# Substitutions in a minibinder against a DUF47 family protein

Target, a DUF47 family protein from Ignisphaera aggregans: MSLVSLLETTVHRHARHVRRYRQLEIESLDEHAIDVVKKYVGKLRKLTVEMNSILNSISEDAVRSMDQDSLSRLDMLTFYIHEVALNEEEEVLRTLLSLQNRLGIEIVSYKDFEYVKMAKDLAKRINTLTQLLLK

Starting design, a 76-residue minibinder: DEEEYFEIFKKLYKALYLLRQEAKNPKLRKKVSKIMKELKRNFKKSREKGRKSKNDDTILERFKEAAKRLYAEVNR

Computed backbone of the complex, before any changes:
């Protein structure tokens, strides 16, 4: 499976997982609900870290060697990542940070925001290159 | 509101991207890709100016309708 295909799969799982935020039912927070939110964040973190790993594996030389179909796929994917997917994740993390501060519990960490920023920067750099290389 | 415009654009691009990933018909995938290219172009132009253009609302409605039709094709 190519790195582009791996990234596409990870991004699809990430998007579905971010959407599950609406199912957390934050207004009815009991001990079970807090555990569900922590598990949600744990899974979200794993997907973002995986995304970072795949993005780091896509070298500039590899991108320059891609055919136009692969470049088009990567261009659409990396634009989606940095403009849509990770901005949505950041919004979720900020809302959970606000909840964390209100309740005095640990749900998200500074590292979670760092992972998002790193992935956004990597995806943006690749997207700038794909835009230049597409005809 | 310019922030609302950019948020609507991002939701539309998300919907189209995910639709493209699920679509197995090559013709449908090409149609979706073409619309996504046009959306990305319009978004970057508006973002670089820092403002919504005069026709951006009309453009978004066109793309919303195109996305609805394409989504119906995938789910048939």
């Amino acid at each position: 499976m190519s790195l582009v295909s791996l990234l596409e799969t990870t991004v699809h799982r990430h998007a579905r997982h971010v959407r599950r935020y609406r199912q957390l039912e934050i207004e009815s927070l009991d001990e079970h609900a807090i555990d569900v939110v922590k598990k949600y964040v744990g899974k979200l973190r794993k997907l973002t870290v995986e995304m970072n790993s795949i993005l780091n594996s896509i070298s500039e030389d590899a991108v320059r060697s891609m055919d136009q179909d692969s470049l088009s796929r990567l261009d659409m994917l990396t634009f989606y990542i940095h403009e849509v997917a990770l901005n949505e994740e950041e919004e979720v993390l900020r809302t959970l940070l606000s909840l964390q501060n209100r309740l005095g519990i640990e749900i998200v960490s500074y590292k979670d925001f760092e992972y998002v920023k790193m992935a956004k920067d990597l995806a943006k750099r690749i997207n700038t290159l794909t835009q230049l290389l597409l005809k | 509101d310019e922030e609302e415009y950019f948020e609507i654009f991002k939701k539309l691009y998300k919907a189209l991207y995910l639709l493209r990933q699920e679509a197995k018909n090559p013709k449908l995938r090409k149609k979706v890709s073409k619309i996504m290219k046009e959306l990305k172009r319009n978004f970057k132009k508006s973002r670089e100016k820092g403002r919504k253009s005069k026709n951006d609302d009309t453009i978004l409605e066109r793309f919303k309708e195109a996305a609805k039709r394409l989504y119906a094709e995938v789910n048939r």

The site lay on the target's helices, where Met76, Leu77, Phe79, Tyr80 and Val84 formed a largely hydrophobic patch. Around it were the target's acidic Asp75, Glu83 and Glu88 and its polar Asn127 and Gln131. The binder met this surface with its first two helices.

All structures and changes in binding described here were predicted by computation, and none was confirmed by measurement. Each trial altered the working design, meaning the best design up to that point, and was compared with it. Substitutions were always in the binder.

## 1. Position 13

Tryptophan in place of Tyr13 was predicted to hurt binding. On helix 1, the tyrosine had rested against target Phe79 and Tyr80 and hydrogen-bonded to the backbone of target Met76. The variant could not be placed reliably on the target. Tryptophan is larger and has no hydroxyl, so it may have fitted the space poorly. The starting design was retained.

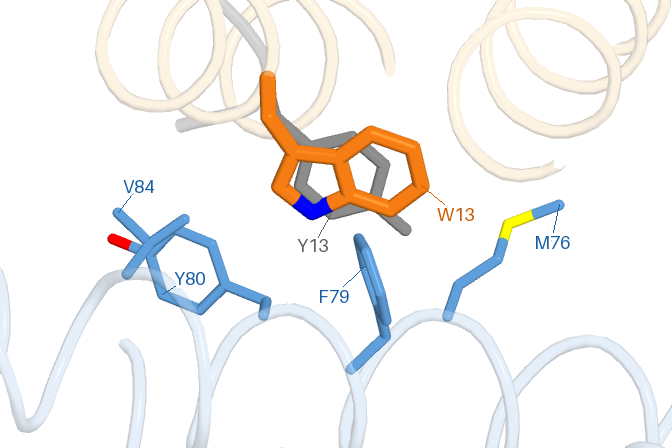
Tryptophan in place of Tyr13, with the old side chain in gray, the new one in orange, and target Met76, Phe79, Tyr80 and Val84 in blue. Each close-up shows one of several predicted models, with close polar atoms joined by dashes; the text goes by what most predictions agree on, which may be fewer bonds.

## 2. Positions 13 and 47

In this model, glutamine in place of Tyr13 and phenylalanine in place of Arg47 appeared to leave the binder worse at binding the target. Glutamine removed the ring that had met target Phe79 and Tyr80, while phenylalanine removed the charge behind a salt bridge from helix 2 to target Glu83. No dependable complex emerged, and either loss could have been responsible. Neither substitution was kept.

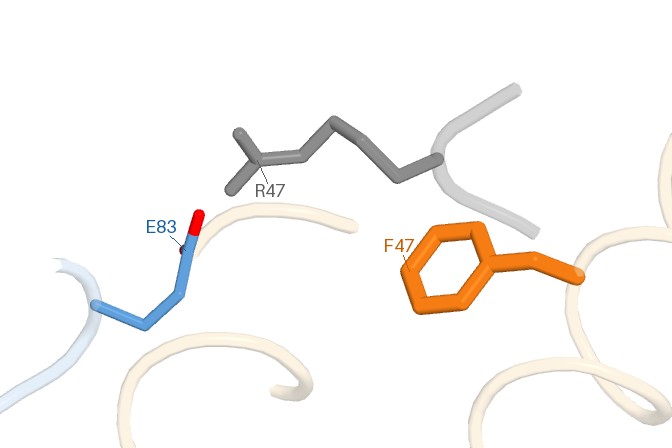
Phenylalanine in place of Arg47 near target Glu83, with the variant laid onto the earlier design's pose.

## 3. Positions 10 and 41

With arginine in place of Lys10 and asparagine in place of Arg41, predicted target engagement improved greatly over the working design. The lysine, on helix 1, had leaned on target Val84. Its replacement lay against target Glu83, forming a salt bridge to the side chain and a hydrogen bond to the backbone, a double role that suits arginine's branched, charged tip. Binder position 41, on helix 2, had no lasting target contact before or after. Arg10 was therefore the likelier contributor, though it was not tested alone. Both substitutions were carried forward.

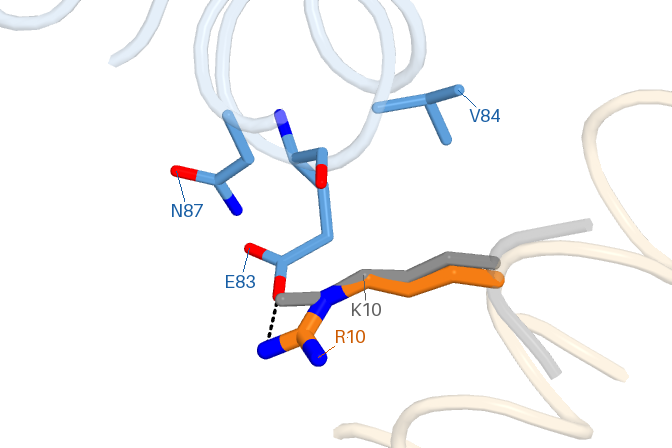
Arginine in place of Lys10, shown with target Glu83, Val84 and Asn87.

## 4. Position 44

Tyrosine in place of Lys44 was predicted to help binding. The lysine, on helix 2, had touched and hydrogen-bonded to target Gln131. Tyrosine still touched that residue, but also met target Phe79 and hydrogen-bonded to target His82 and Asn127. A ring with a polar tip plausibly suited this border between hydrophobic and polar surface.

Elsewhere, binder Tyr17 and Gln21 gained contacts with target His12, and binder Lys40 gained a hydrogen bond to target Gln131. Binder Arg10 and Tyr17 lost their packing against target Glu83 and Met76, respectively. Tyr44 joined the working design.

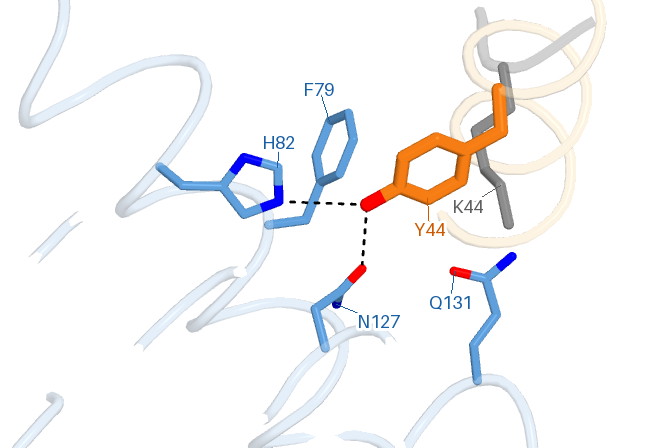
Tyrosine in place of Lys44, shown with target Phe79, His82, Asn127 and Gln131.

## 5. Positions 13, 40 and 43

In this model, phenylalanine in place of Tyr13, methionine in place of Lys40 and tyrosine in place of Phe43 appeared to leave the binder far worse at binding. The first removed a hydroxyl near the backbone of target Met76, and the second removed helix 2's salt bridge to target Asp75. The third added a hydroxyl to a helix 2 ring that had lain against target Phe79 and Glu83. The bound arrangement was uncertain and the effects could not be separated. All three were dropped.

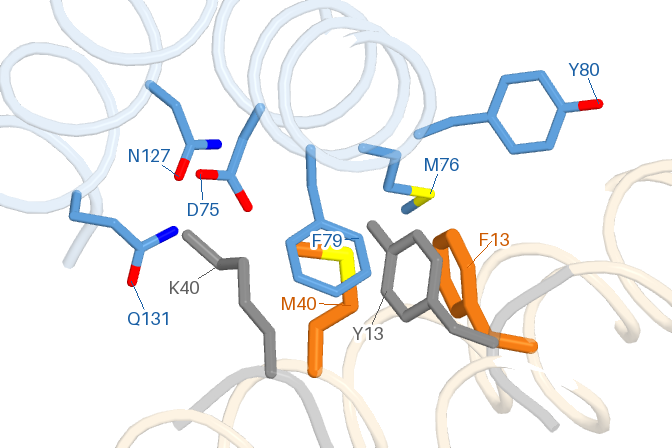
Methionine in place of Lys40 and phenylalanine in place of Tyr13, shown with target Asp75, Met76, Phe79, Tyr80, Asn127 and Gln131.

## 6. Positions 13 and 21

With tryptophan in place of Tyr13 and aspartate in place of Gln21, predicted engagement fell far below that of the working design. The glutamine, on helix 1, had touched and hydrogen-bonded to target His12, which a shorter aspartate might not reach. Tryptophan had already fared poorly alone, and again no reliable complex was obtained, leaving aspartate's share unclear. The working design stood.

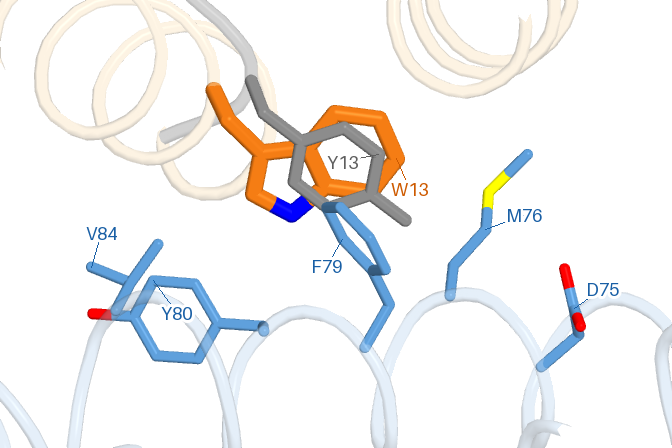
Tryptophan in place of Tyr13, shown with target Asp75, Met76, Phe79, Tyr80 and Val84.

## 7. Position 40

Tyrosine in place of Lys40 was predicted to hurt binding severely. On the target, the lysine had paired with Asp75, lain along Phe79 and hydrogen-bonded to Gln131. The variant's placement was uncertain, but a bulky, neutral ring could not have supplied the salt bridge. Lys40 stayed.

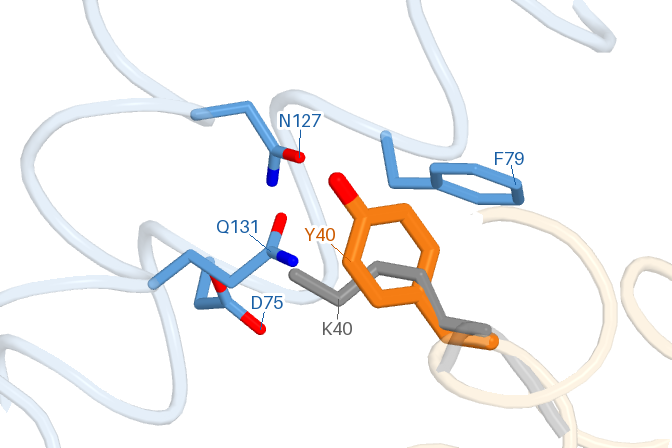
Tyrosine in place of Lys40 near target Asp75, Phe79, Asn127 and Gln131, with the variant laid onto the earlier design's pose.

## 8. Position 17

In this model, histidine in place of Tyr17 appeared to make the design a far poorer binder. From helix 1, the tyrosine had hydrogen-bonded to target His12 and nestled against target Leu77 and Tyr80. Histidine kept only the Tyr80 contact, suggesting that its smaller ring could not span this part of the site. Binder Lys14 also came near the similarly charged target Arg22. The substitution was discarded.

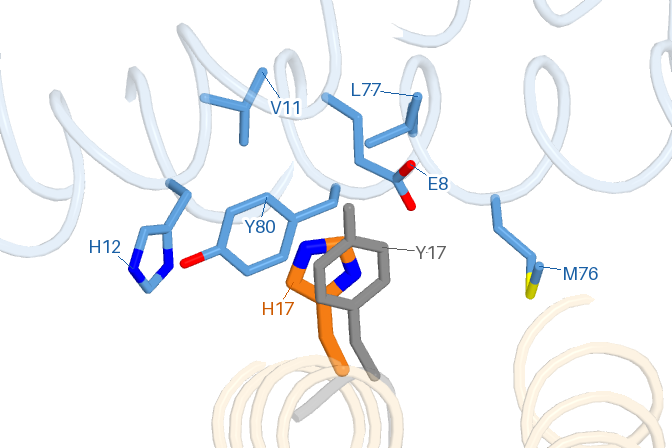
Histidine in place of Tyr17, shown with target Glu8, Val11, His12, Met76, Leu77 and Tyr80.

## 9. Positions 13, 33 and 47

With histidine in place of Tyr13, methionine in place of Ser33 and lysine in place of Arg47, modelled engagement was greatly reduced. Histidine still met target Phe79 and Tyr80 but lacked the hydrogen bond to target Met76. Methionine, on helix 2, extended the serine's contact with target Met76 to Ser72 and Arg73. Binder position 47 by now had no stable target contact with either side chain.

Binder Tyr17, Gln21 and Lys40 lost hydrogen bonds, while binder Arg20 paired with target Glu8 but approached the positive target Arg73. The lost hydrogen bonds may have outweighed the added packing. None of the substitutions was kept.

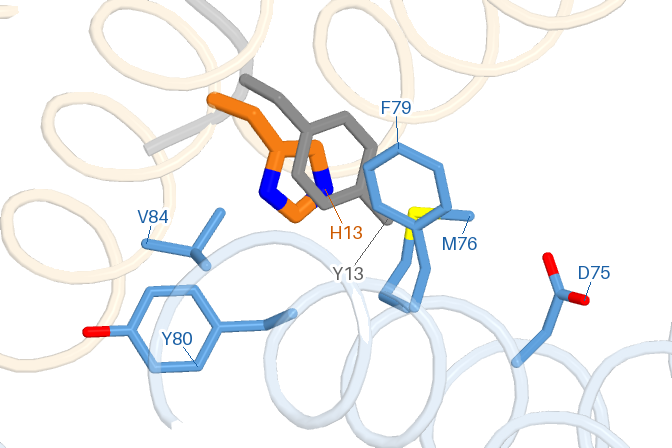
Histidine in place of Tyr13, shown with target Asp75, Met76, Phe79, Tyr80 and Val84.

## 10. Position 44

Arginine in place of Tyr44 was predicted to hurt binding. Like the original lysine, arginine touched and hydrogen-bonded only to target Gln131, giving up target Phe79, His82 and Asn127. Binder Tyr17 and Lys40 also lost hydrogen bonds. Both flexible, positive side chains had thus fared worse than tyrosine, suggesting a preference for its ring and hydroxyl. Tyr44 remained.

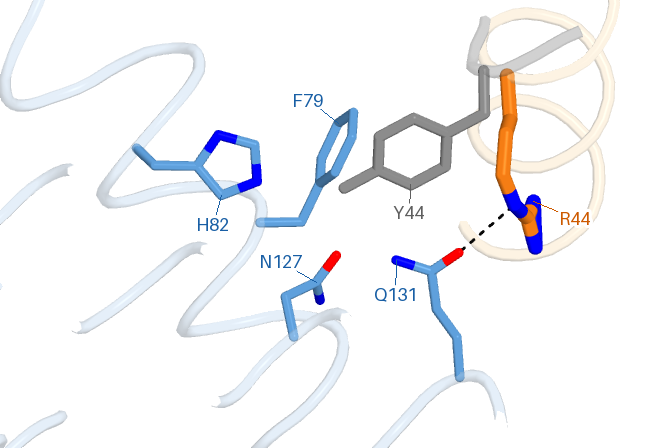
Arginine in place of Tyr44, shown with target Phe79, His82, Asn127 and Gln131.

## 11. Position 40

In this model, glutamate in place of Lys40 appeared to leave the binder far less able to bind. No trustworthy complex was found, but a negative charge would be expected to repel target Asp75, the lysine's former partner. Together with trial 7, this suggested a need for positive charge here. The working design was unchanged.

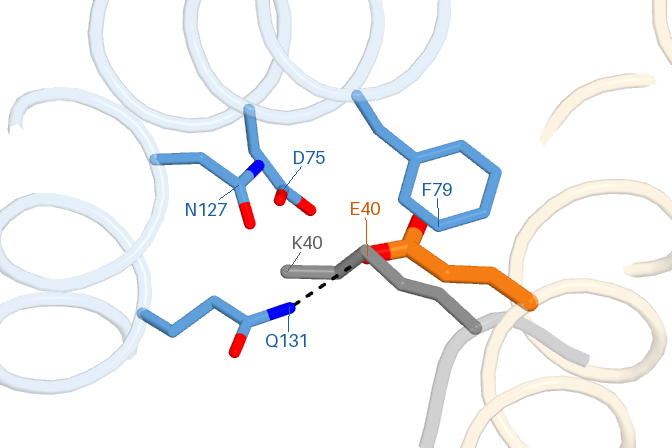
Glutamate in place of Lys40, shown with target Asp75, Phe79, Asn127 and Gln131.

## 12. Position 33

With leucine in place of Ser33, predicted engagement improved relative to the working design. Serine had touched only target Met76, whereas leucine also reached target Ser72 and probably buried more nonpolar surface. Binder Lys14 gained packing against target Glu88, and binder Arg20 formed a salt bridge with target Glu8. Binder Tyr17 regained target Met76 but lost its hydrogen bond to target His12. Methionine had also widened the contacts here in trial 9, where the accompanying substitutions may have masked any benefit. Leu33 was carried forward.

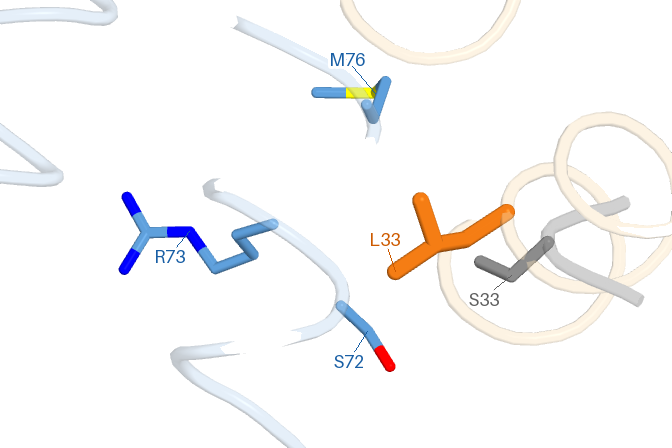
Leucine in place of Ser33, shown with target Ser72, Arg73 and Met76.

## 13. Position 13

Histidine in place of Tyr13, this time alone, was predicted to hurt binding badly. In the working design, the tyrosine lay against target Phe79 and Tyr80 but no longer showed its hydrogen bond to target Met76. That bond was therefore unlikely to be its whole value, and the smaller, more polar histidine may have covered the aromatic patch less well. The variant could not be positioned with confidence and was dropped.

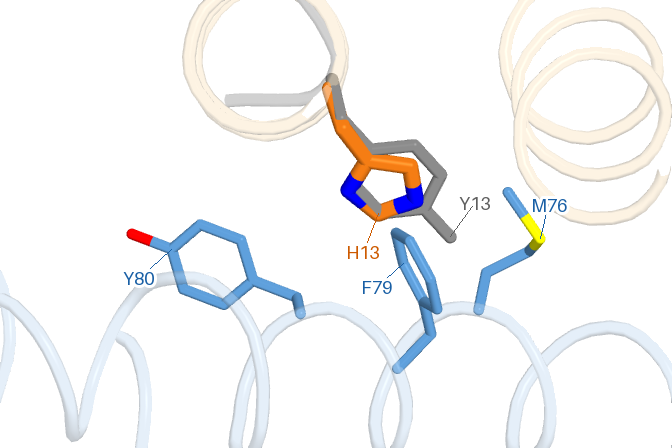
Histidine in place of Tyr13, shown with target Met76, Phe79 and Tyr80.

## 14. Positions 14, 18 and 36

In this model, glutamate in place of Lys14, isoleucine in place of Leu18 and glutamine in place of Met36 appeared to weaken binding greatly. On helix 1, glutamate preserved the lysine's packing against target Tyr80 and Val84 and paired with target Arg22, but the salt bridge to target Glu88 became a meeting of like charges. Isoleucine pressed against target Arg19, which leucine had only grazed. On helix 2, glutamine retained the contact with target Met76 but made it more polar.

Binder Tyr17 and Arg20 lost their packing against target Met76, although binder Tyr13 gained some. The charge reversal was a plausible cause but was not isolated. All three were discarded.

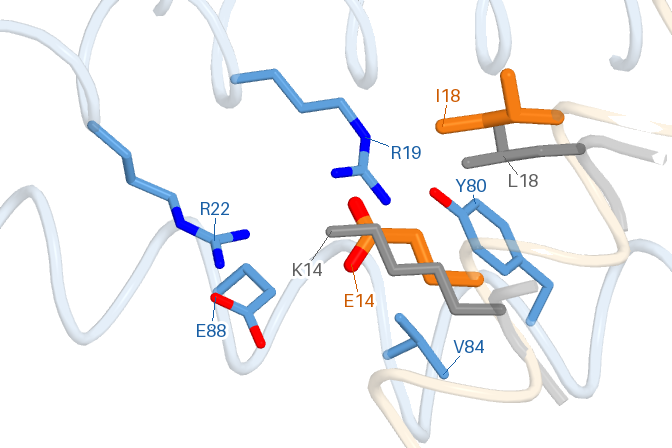
Glutamate in place of Lys14 and isoleucine in place of Leu18, shown with target Arg19, Arg22, Tyr80, Val84 and Glu88.

## 15. Positions 20 and 43

With alanine in place of Arg20 and leucine in place of Phe43, computed engagement dropped sharply. Alanine, on helix 1, removed an unfavorable charge near target Arg73, but also the salt bridge to target Glu8 and the packing against target Met76. Leucine kept target Phe79 and lost target Glu83. Binder Tyr17, Leu33 and Lys40 shed contacts too, so shrinking both side chains may have loosened the wider interface. Neither was kept.

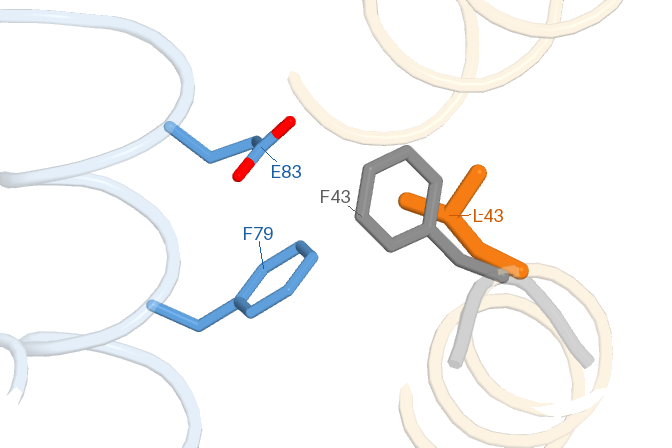
Leucine in place of Phe43, shown with target Phe79 and Glu83.

## 16. Positions 20, 32 and 40

Tyrosine in place of Arg20, isoleucine in place of Val32 and arginine in place of Lys40 were together predicted to help binding. Tyrosine stayed against target Met76 without putting a positive charge near target Arg73, and binder Arg29 took over the salt bridge to target Glu8. Binder Arg40 preserved the salt bridge to target Asp75 and the contact with Phe79, and rested against target Gln131 where lysine had hydrogen-bonded. Binder position 32, on helix 2, had no persistent target contact either way.

Binder Tyr17 gained a hydrogen bond to the backbone of target His12 and lost contact with target Leu77. No single substitution could be credited, and all three entered the working design.

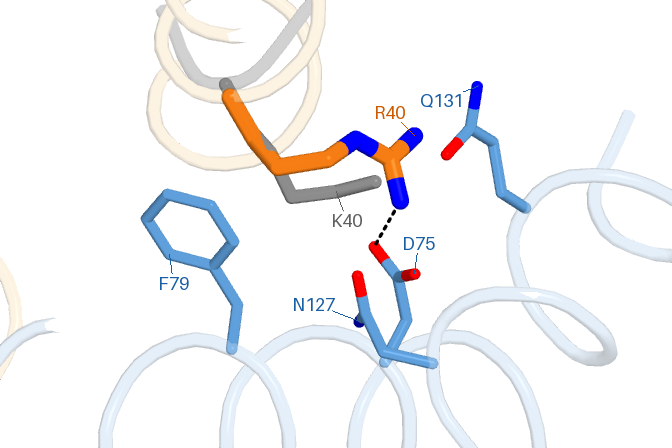
Arginine in place of Lys40, shown with target Asp75, Phe79, Asn127 and Gln131.

## 17. Position 21

In this model, leucine in place of Gln21 appeared to leave the binder far worse at binding. Glutamine had by now formed a hydrogen bond to target Glu8 while touching target His12. Leucine touched both but could not make that bond. Despite some new packing elsewhere, binder Tyr17 lost its contacts with target Val11 and His12, and binder Tyr20 lost target Met76. This edge of the site seemed to need a polar partner, and Gln21 stayed.

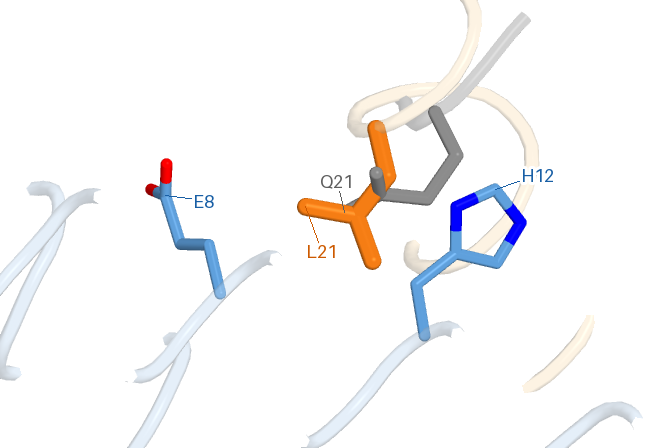
Leucine in place of Gln21, shown with target Glu8 and His12.

## 18. Position 14

With leucine in place of Lys14, predicted engagement was much reduced relative to the working design. Leucine retained target Tyr80 but lost target Val84 and Glu88, including the salt bridge. The binder shifted, and its Arg10 left target Glu83 to pair with Glu88. As in trial 14, the result suggested that a positive charge at position 14 helped anchor helix 1. The substitution was dropped.

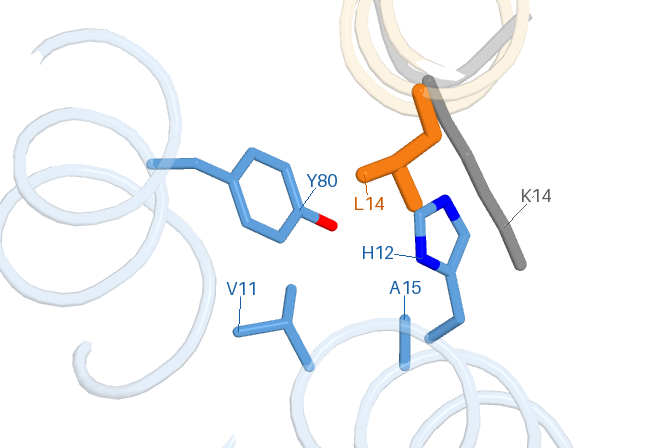
Leucine in place of Lys14 near target Val11, His12, Ala15 and Tyr80, with the old binder laid onto the new pose.

## The final design

The best design overall came from trial 16: DEEEYFEIFRKLYKALYLLYQEAKNPKLRKKILKIMKELRNNFYKSREKGRKSKNDDTILERFKEAAKRLYAEVNR

It differed from the start by Arg10, Tyr20, Ile32, Leu33, Arg40, Asn41 and Tyr44. It was predicted to bind far better than the starting design, and its interface was modelled with confidence.

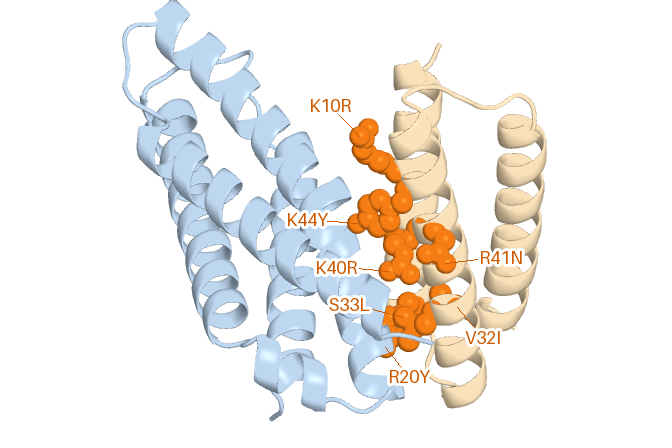
The whole final complex, with the target in pale blue, the binder in pale orange and the side chains that differ from the start as orange spheres.

## What this target wants from a binder

The predictions favored aromatic cover for target Phe79 and Tyr80, supplied by binder Tyr13, Tyr17 and Tyr44, the last two also hydrogen-bonding at the rim. Binder Phe9 and Phe43 added to this cover but were never tested alone. Around target Met76, the favored design offered nonpolar surface from binder Leu33, Met36 and Tyr20, of which only Leu33 had an isolated benefit.

The predictions also favored long, positive side chains opposite the target's acids: binder Arg10 at Glu83, binder Lys14 at Glu88, and lysine or arginine at binder position 40 facing Asp75. Near target Glu8 and His12, they favored a hydrogen-bonding glutamine at binder position 21.

In the binder, they argued against tryptophan or histidine at position 13, histidine at 17, leucine at 21, lysine or arginine at 44, shrinking 20 and 43 together, and removing or reversing the positive charge at 14 or 40.